# Design review: a minibinder against a bacterial BFN domain protein

The target was a bacterial BFN domain-containing protein, and the sequence used may represent only one domain of it. Its site combined a largely nonpolar patch of β-strands, acidic residues at the rim, and a loop offering both hydrophobic side chains and exposed backbone.

Target sequence: MNKVQVDILGLSVSPASNGAYALILKESDGVRRLPIVIGGPEAQAIANELEGIKAQRPMTHDLLRSVIEALGGHLREVVINNLKEGTFYASLVFEYTDQEIDSRPSDAIALAVRCGVPIFVSEEIMQEASFKPGDEELPDAAGEEAGEDGDEEEDELSMLKSSGETKEAEPQSASLTHRQRLEQELNQAINVEDYEKAARLRDELQRLTGE

Starting design, a helical minibinder of 94 residues: SLGSPAVTKFMQLLAALIIFLEDGGEFTQEELENVFDDFREKLIKLGARERLKLGPAFDKDMQGYMQQYDDMRTALDARDYDRLMELLAKVAAQ

Here is the predicted structure of the unmutated complex.
């Protein structure tokens, strides 16, 4: 089965009106993005590990890692390998056994980041559900000529610079991005009980919303 | 209440990605157009597969999904980003 390694690009910190969270995965060596809608507790579990936030008590995915280790298991990788009726499925793949365990992608990813193991997505799933936000020359499997490398890099840099040129269309987006970073910092400050920092961040957020 | 949970969830994936792109960094009109073009192609393929399973009655539901796409694309083409974000939020909430 063909699969590609992905990295966590990020989580939506300002979900749409229904409280849904989006986990965005990106190809390690490409531009394809795979969005997965996940629940709030799993989003928080992923975010905490990515940000190095430690709870005072083990949360569910910390406990699950500890149980795996206590029973002698060694997670090797996780694979998002099925999409049925709009629902993504993943497998936990262990060292030293042929056993694979069915999992939600959110739980599999929360474990993968804690265990420091790679995350894969099958090529079939990427073809069905991933998106490209920018033009990319396909990786040159056929050519290794040096001139082609430069063109690919210029295209990617041009797309980054182009995103900066839509400033008038993006002033609300830029303001929302700043607001959402502050909201994330506020949640972190509360989680570590730094209430003086939390108060400053809350006050800054109120100024941004005109309150 | 929509005709296919698979297609509804796929519409929600587009909404989530666009909201993330706006939230996590700057994006260009061209980048949004690329995502919408790619999405349309995949939406049509998914709709065709769902039609095989669900039969001709699905055609009305598929027209609804395509109308949602067309409304969002019209807002994008007009560079009406406030309208686009309203439409995306509705799709994400369904």
């Amino acid at each position: 089965m063909n699969k590609v390694q992905v990295d966590i690009l990020g989580l939506s910190v300002s979900p749409a009106s229904n409280g849904a969270y989006a986990l965005i995965l990106k190809e390690s060596d490409g531009v394809r993005r795979l969005p997965i809608v996940i629940g709030g507790p799993e989003a928080q579990a992923i975010a905490n590990e990515l940000e190095g936030i430690k709870a005072q008590r083990p949360m569910t995915h910390d406990l699950l890692r500890s149980v795996i280790e206590a029973l002698g298991g060694h997670l090797r990788e996780v694979v998002i390998n099925n999409l049925k009726e709009g629902t993504f499925y993943a497998s936990l793949v262990f060292e030293y056994t042929d056993q694979e365990i069915d999992s939600r992608p959110s739980d599999a990813i929360a474990l993968a980041v804690r265990c420091g193991v790679p995350i894969f997505v099958s090529e079939e799933i990427m073809q069905e559900a991933s998106f490209k936000p920018g033009d990319e020359e396909l990786p040159d499997a056929a050519g290794e000529e040096a001139g082609e490398d430069g063109d690919e890099e210029e295209d990617e840099l041009s797309m980054l610079k182009s995103s900066g040129e839509t400033k008038e269309a993006e002033p609300q987006s830029a303001s929302l991005t700043h607001r959402q970073r502050l909201e994330q910092e506020l949640n972190q400050a509360i989680n570590v009980e730094d209430y003086e920092k939390a108060a400053r961040l809350r006050d800054e957020l109120q100024r941004l919303t005109g309150e | 209440s929509l005709g296919s949970p698979a297609v509804t969830k796929f519409m929600q994936l587009l909404a989530a990605l666009i909201i993330f792109l706006e939230d996590g960094g700057e994006f260009t009109q061209e980048e949004l157009e690329n995502v919408f073009d790619d999405f349309r192609e995949k939406l049509i393929k998914l709709g065709a597969r769902e039609r095989l399973k669900l039969g001709p009655a699905f055609d009305k539901d598929m027209q609804g999904y395509m109308q949602q796409y067309d409304d969002m694309r019209t807002a994008l083409d007009a560079r009406d980003y406030d309208r686009l974000m309203e439409l995306l939020a509705k799709v994400a909430a369904q």

All structures and binding outcomes described here came from a predictive model, and none was measured.

At the start, binder helix 1 laid Leu13, Leu17 and Phe20 across the target's strands, while helix 2 followed the target loop from Ser130 to Pro133. The target's Phe131 sat between these helices. Each trial was compared with the baseline, meaning the best design up to that point.

## Trial 1: Ala6→Arg

Ala6, in binder helix 1, rested against the target's Glu85 and was replaced with arginine. The variant ranked lower and was set aside. It could not be placed reliably on the target. Although arginine can pair with glutamate, this position may have lacked room for so long a side chain.

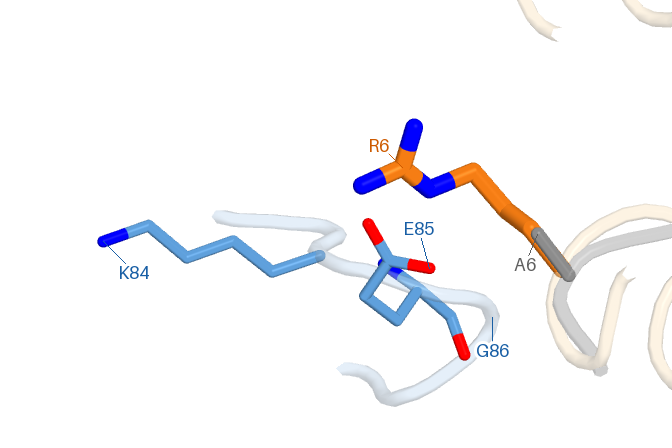
Ala6→Arg laid onto the baseline pose near target Lys84, Glu85 and Gly86, with the old side chain gray, the new one orange and target residues blue. Each close-up shows one of several predicted models, with close polar atoms joined by dashes; the description keeps to bonds found in a majority of the models.

## Trial 2: Glu26→Asp

This replacement shortened an acidic binder loop residue that had no consistent contact with the target. Predicted binding was essentially unchanged, and the baseline stayed. The pose shifted, but Asp26 also made no lasting contact, so keeping the charge on a shorter side chain probably altered little.

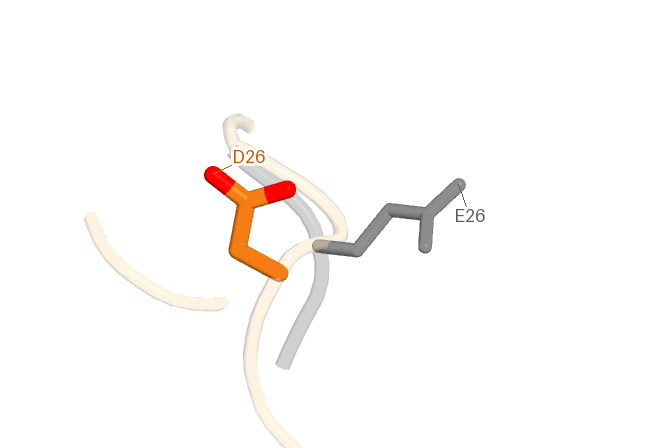
Glu26→Asp, with the old binder laid onto the new pose and no target residue near enough to draw.

## Trial 3: Asp38→Met

In binder helix 2, Asp38 formed a hydrogen bond to the backbone of target Lys132. Methionine here was computed to be highly unfavorable and was not kept. No dependable pose emerged. A likely reason was that the nonpolar side chain could not take over the carboxylate's bond to the loop.

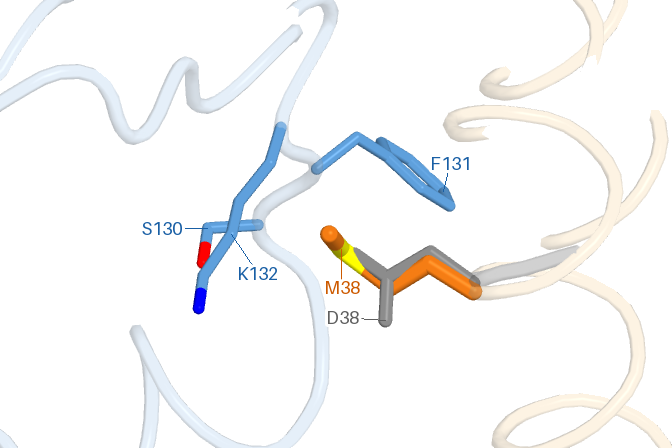
Asp38→Met laid onto the baseline pose beside target Ser130, Phe131 and Lys132.

## Trial 4: Gln29→Asn and Val35→Asp

Both replacements lay in binder helix 2, where Gln29 had no regular target partner and Val35 sat against target Phe131 and Pro133. The pair was far inferior by the score and was dropped. Its placement was uncertain. Burying a charge against nonpolar rings was the more plausible cause, though neither replacement was tested alone.

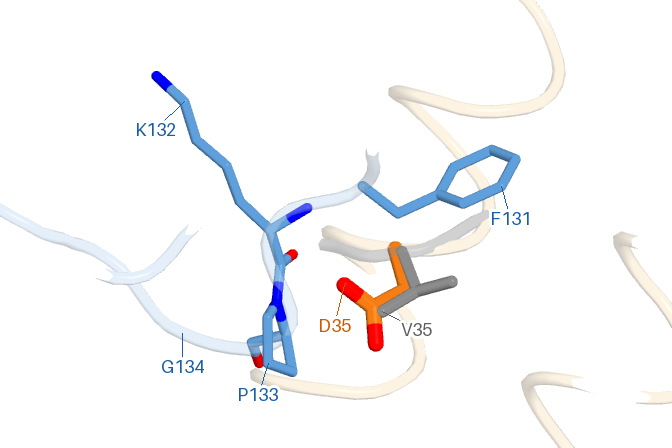
Val35→Asp laid onto the baseline pose near target Phe131, Lys132, Pro133 and Gly134.

## Trial 5: Asn34→Tyr

Tyrosine replaced Asn34 of binder helix 2, which touched the target's Pro133. Predicted binding was greatly reduced, so asparagine stayed. The model gave no trustworthy arrangement of the complex. Aromatic rings often stack well on proline, but this one may have been too bulky to fit beside the loop.

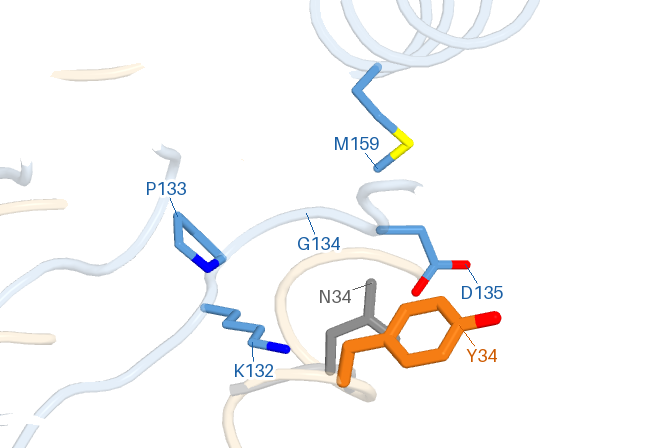
Asn34→Tyr laid onto the baseline pose near target Lys132, Pro133, Gly134 and Asp135.

## Trial 6: Glu26→Leu

The binder's loop residue Glu26, which lacked a stable target contact, was changed to leucine. This design was inferior by the score and was not retained. Its pose was unresolved, and contacts did not explain the result. Since aspartate had been tolerated, the position may have preferred an acidic or polar residue.

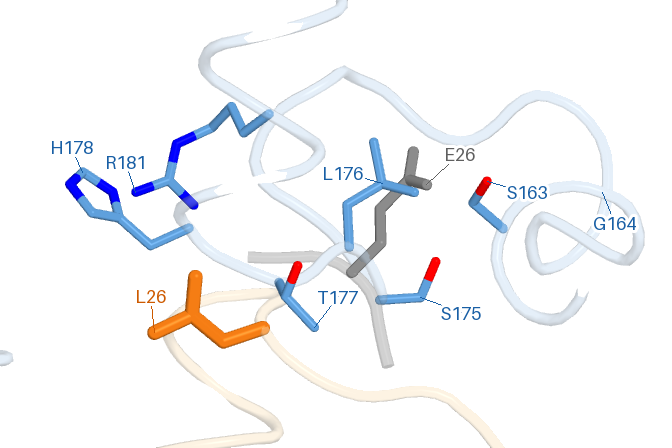
Glu26→Leu, with target residues including Ser163, Gly164, Leu176, His178 and Arg181.

## Trial 7: Ala6→Ser

Serine added a hydroxyl to binder Ala6, the helix 1 residue lying against target Glu85. The replacement was predicted to weaken binding, and the baseline held. In the shifted pose Ser6 only grazed Glu85, and binder Glu50 no longer sat near that like charge. Any relief from repulsion was apparently insufficient. Together with the arginine result, this suggested that position 6 suited a side chain both small and nonpolar.

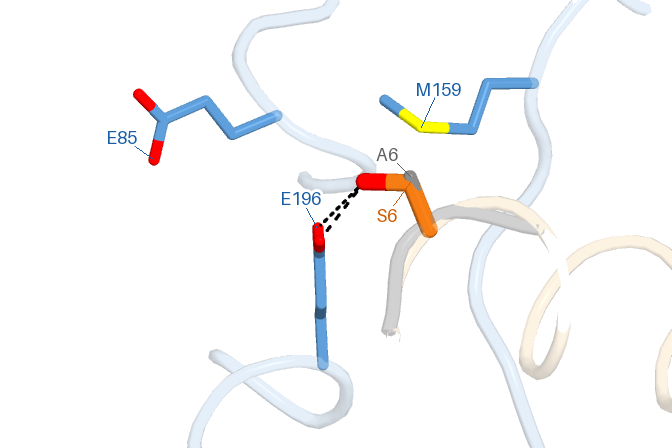
Ala6→Ser near target Glu85, Met159 and Glu196, with the old binder laid onto the new pose.

## Trial 8: Leu13→Phe

Leu13, in binder helix 1, met Pro35 and Phe88 on the target's strands. With phenylalanine in its place, the design ranked lower and was discarded. No reliable binding mode was found. The larger, more rigid ring may have crowded the strands despite their nonpolar character.

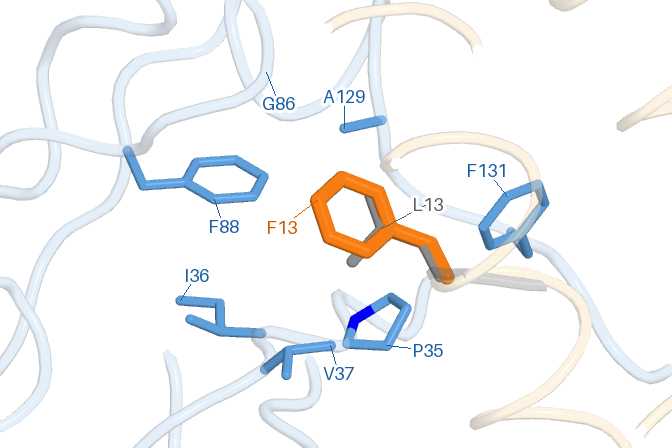
Leu13→Phe laid onto the baseline pose among target Pro35, Ile36, Val37, Phe88 and Phe131.

## Trial 9: Lys42→Leu

Lys42 of binder helix 2 lay along target Glu128 and formed a hydrogen bond to the backbone of target Ser130. Leucine was predicted to weaken binding severely and was not adopted. The complex had no well-defined pose. Leucine could neither donate that bond nor complement the nearby acid, which probably accounted for the loss.

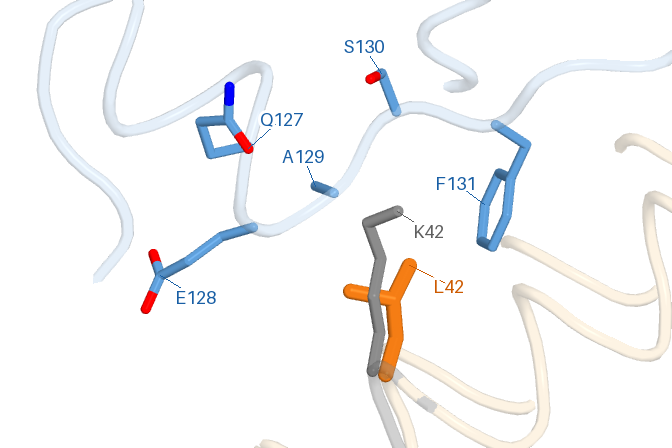
Lys42→Leu laid onto the baseline pose near target Gln127, Glu128, Ser130 and Phe131.

## Trial 10: Phe39→Ala

This replacement removed the ring of Phe39, which leaned on the target's Phe131 from binder helix 2. Predicted binding was greatly improved, and the variant became the baseline.

Ala39 still touched Phe131 in a shifted pose. Binder Leu14 now reached that ring too, and binder Leu13 gained contact with target Ile36 and Val37, although the hydrogen bond from binder Lys9 to target Thr87 was lost. The bulky Phe39 had probably propped the surfaces apart, and a methyl group let Phe131 settle between the helices.

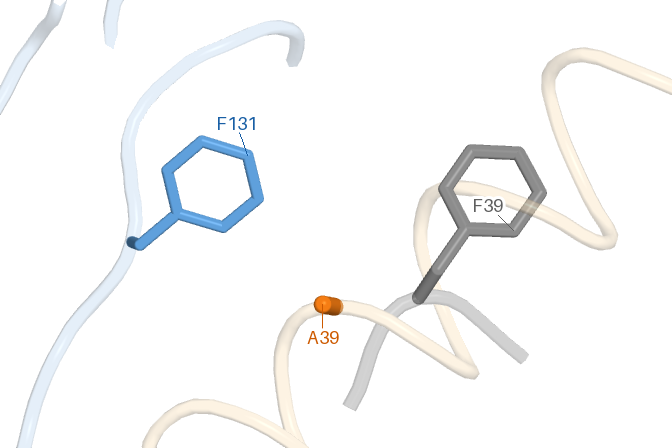
Phe39→Ala beside target Phe131.

## Trial 11: Asn34→His and Asp38→Glu

In the new baseline, binder Asn34 bonded to the backbone of target Pro133 and touched both it and Gly134. Binder Asp38, a turn along helix 2, lay against target Lys132 and bonded to its backbone. Replacing them with histidine and glutamate was computed to be unfavorable, and neither was kept.

His34 retained the packing but lost the hydrogen bond. Glu38 kept its bond but leaned on target Phe131 instead, and in the altered pose binder Lys42 gained a bond to the backbone of target Gln127. The shorter originals probably matched the loop's spacing better, but the cost could not be assigned to either replacement.

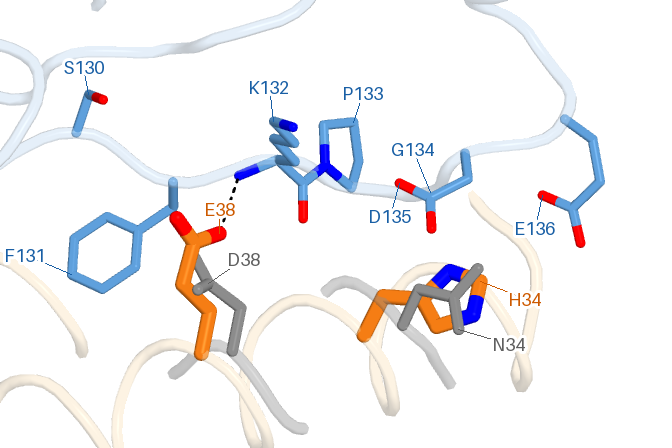
Asn34→His and Asp38→Glu alongside target residues Ser130 to Glu136.

## Trial 12: Lys42→Leu and Asp82→Asn

Binder Lys42, still against target Glu128 and bonded to the Ser130 backbone, was replaced together with Asp82, a helix 4 residue without a persistent target contact. The variant ranked far lower, leaving the baseline in place. Its position on the target was uncertain. Lys42→Leu alone had done similar harm in trial 9 and was the probable cause, while the effect of Asp82→Asn remained unknown.

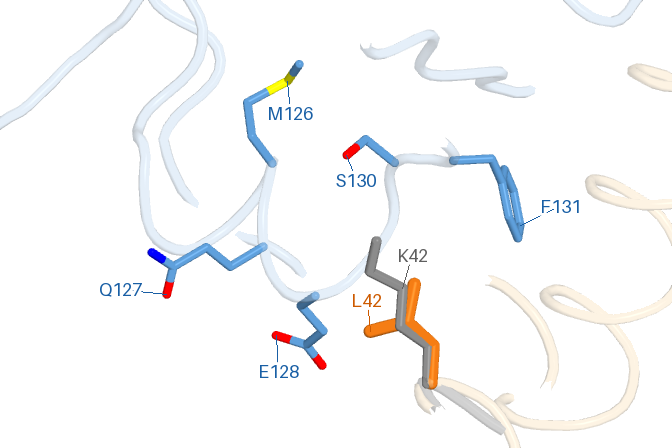
Lys42→Leu laid onto the baseline pose near target Met126, Gln127, Glu128, Ser130 and Phe131.

## Trial 13: Leu13→Asn

Binder Leu13, now nestled against target Pro35, Ile36 and Val37, was exchanged for the smaller, polar asparagine. The result was far superior by the score and became the baseline.

Asn13 touched only Pro35. As the pose adjusted, binder Lys9 regained its hydrogen bond to target Thr87, and binder Phe20 lost contact with target Ser12. Given that phenylalanine had ranked lower on the earlier baseline, less bulk here may have let helix 1 sit more favorably. The contacts alone did not explain the size of the gain.

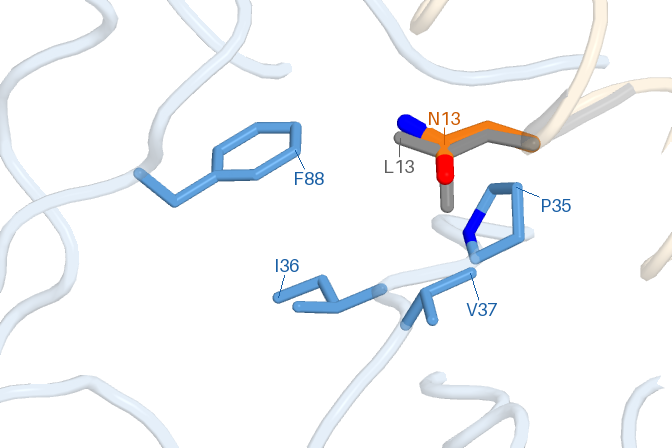
Leu13→Asn near target Pro35, Ile36, Val37 and Phe88, with the old binder laid onto the new pose.

## Trial 14: Lys42→Tyr

Tyrosine replaced binder Lys42, whose contact in this baseline was its hydrogen bond to the backbone of target Ser130. Predicted binding was sharply reduced, and lysine was retained.

Tyr42 lay against target Glu128 and bonded to it instead. The pose moved, with binder Asn34 losing its packing against target Pro133 and Gly134, and binder Asp38 its packing against target Lys132. Like leucine, tyrosine gave up both the positive charge and the amine that bonded to Ser130, suggesting that lysine held helix 2 in register with the loop.

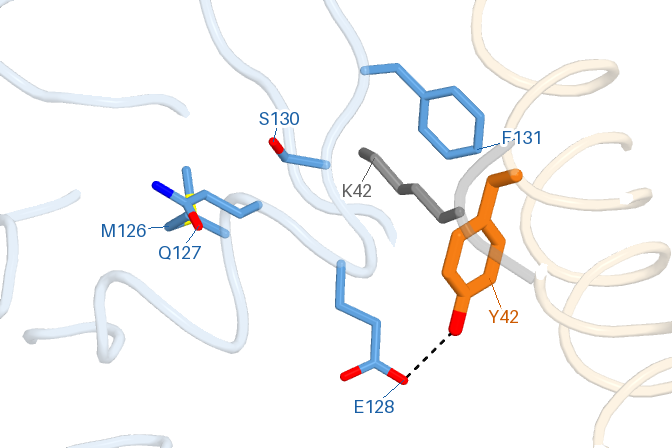
Lys42→Tyr with target Met126, Gln127, Glu128, Ser130 and Phe131.

## Trial 15: Phe27→Tyr and Ala39→Phe

Phe27, in a binder loop, touched target Arg33 and Pro133, while binder Ala39 met target Phe131. Adding a hydroxyl to the first and restoring the ring of the second gave a design that ranked lower and was not carried forward.

Tyr27 formed a hydrogen bond to Arg33 and stayed against Pro133, and Phe39 touched Phe131. However, the shifted pose lost the packing of binder Leu14, Asn34 and Asp38 against target Phe131, Gly134 and Lys132, respectively. Trial 10 made renewed crowding at position 39 the likely cause, but the tyrosine's own effect was not isolated.

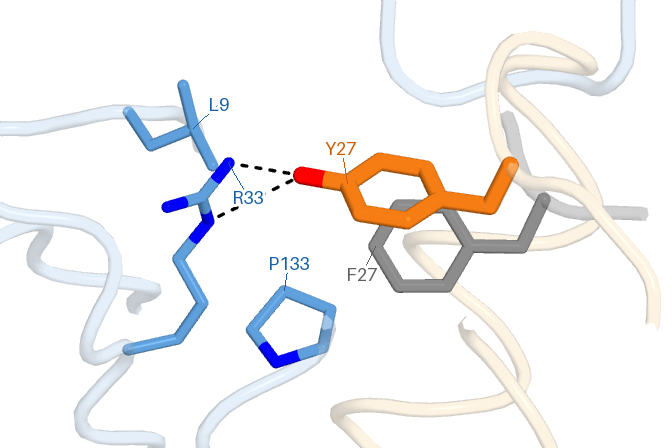
Phe27→Tyr with target Leu9, Arg33 and Pro133.

## Trial 16: Lys9→Asn

From binder helix 1, Lys9 lay over target Gly86 and formed a hydrogen bond to target Thr87. Asparagine here ranked about level with the baseline, which was kept. In a shifted pose, Asn9 still touched Gly86 and bonded to its backbone. One polar contact appeared to compensate for the other, so a positive charge did not seem essential here.

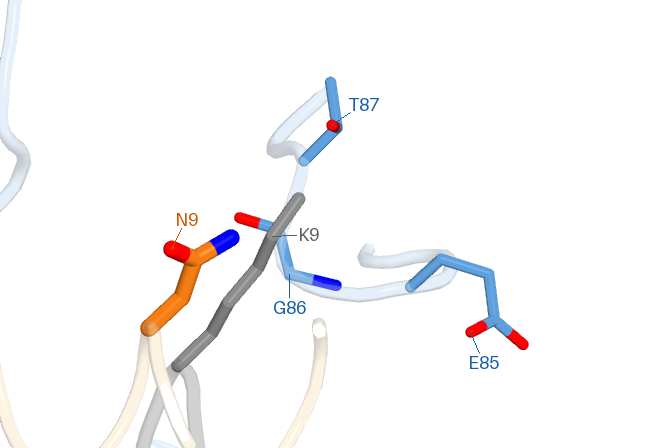
Lys9→Asn with target Glu85, Gly86 and Thr87.

## Trial 17: Glu22→Leu and Val35→Ile

Glu22, in binder helix 1, had no sustained target contact, whereas Val35 in helix 2 rested on target Phe131 and Pro133. The paired replacement was computed to be favorable and became the baseline.

Leu22 likewise found no regular partner. Ile35 kept the packing of valine, and its backbone formed a hydrogen bond with that of target Lys132, while the shift drew binder Phe27 away from Pro133. The slightly larger nonpolar side chain may have seated the loop better, although an indirect contribution from Leu22 could not be excluded.

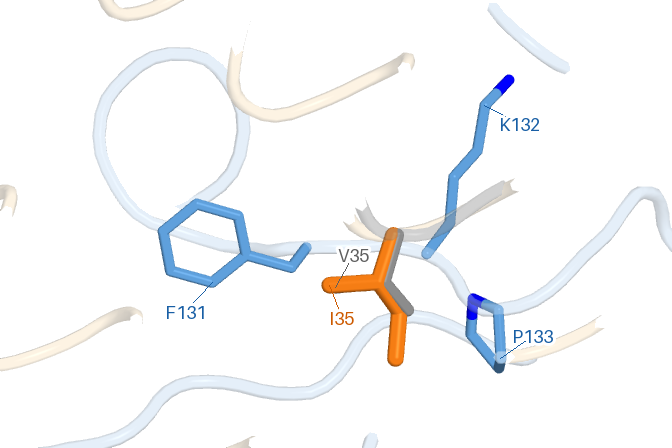
Val35→Ile near target Phe131, Lys132 and Pro133, with the old binder laid onto the new pose.

## The best design

The design from trial 17 ranked highest, far above the start, and its interface was predicted with confidence. It carried Leu13→Asn, Glu22→Leu, Val35→Ile and Phe39→Ala.

Final sequence: SLGSPAVTKFMQNLAALIIFLLDGGEFTQEELENIFDDAREKLIKLGARERLKLGPAFDKDMQGYMQQYDDMRTALDARDYDRLMELLAKVAAQ

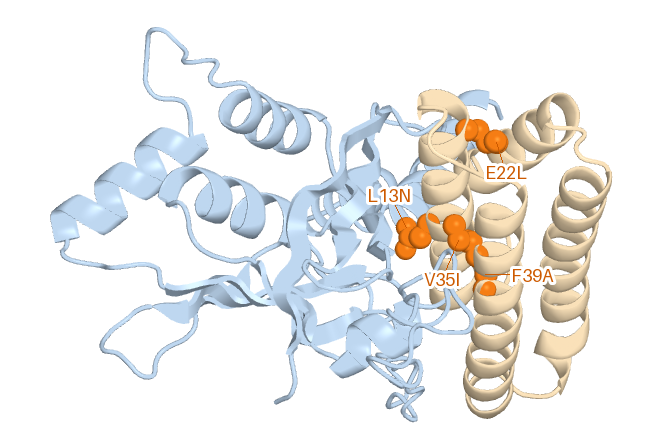
The whole final complex, with the target pale blue, the binder pale orange and side chains that differ from the start as orange spheres.

## What this target wants from a binder

The predictions favored a roomy nonpolar pocket for the target's Phe131, lined by binder Phe10, Leu14, Leu17 and Ile35, with a small alanine at position 39. They also favored polar side chains gripping the backbone of the same loop: binder Asn34, Asp38 and Lys42, bonded to target Pro133, Lys132 and Ser130, respectively.

Along binder helix 1, the preferred residues were alanine at position 6 and a compact asparagine at 13, with either lysine or asparagine supplying a hydrogen bond at 9. Binder Phe20 covered the strand patch, and binder Arg49 and Lys53 formed salt bridges with target Glu128 and Glu85, though these binder positions were never varied.

The predictions argued against aromatic bulk at binder positions 13, 34 and 39, against arginine or serine at 6, against nonpolar replacements at 26 and 38, and against giving up Lys42. An acid at position 35 was probably also unfavorable. Overall, they favored making room for the target's phenylalanine while preserving the hydrogen bonds to the backbone on either side of it.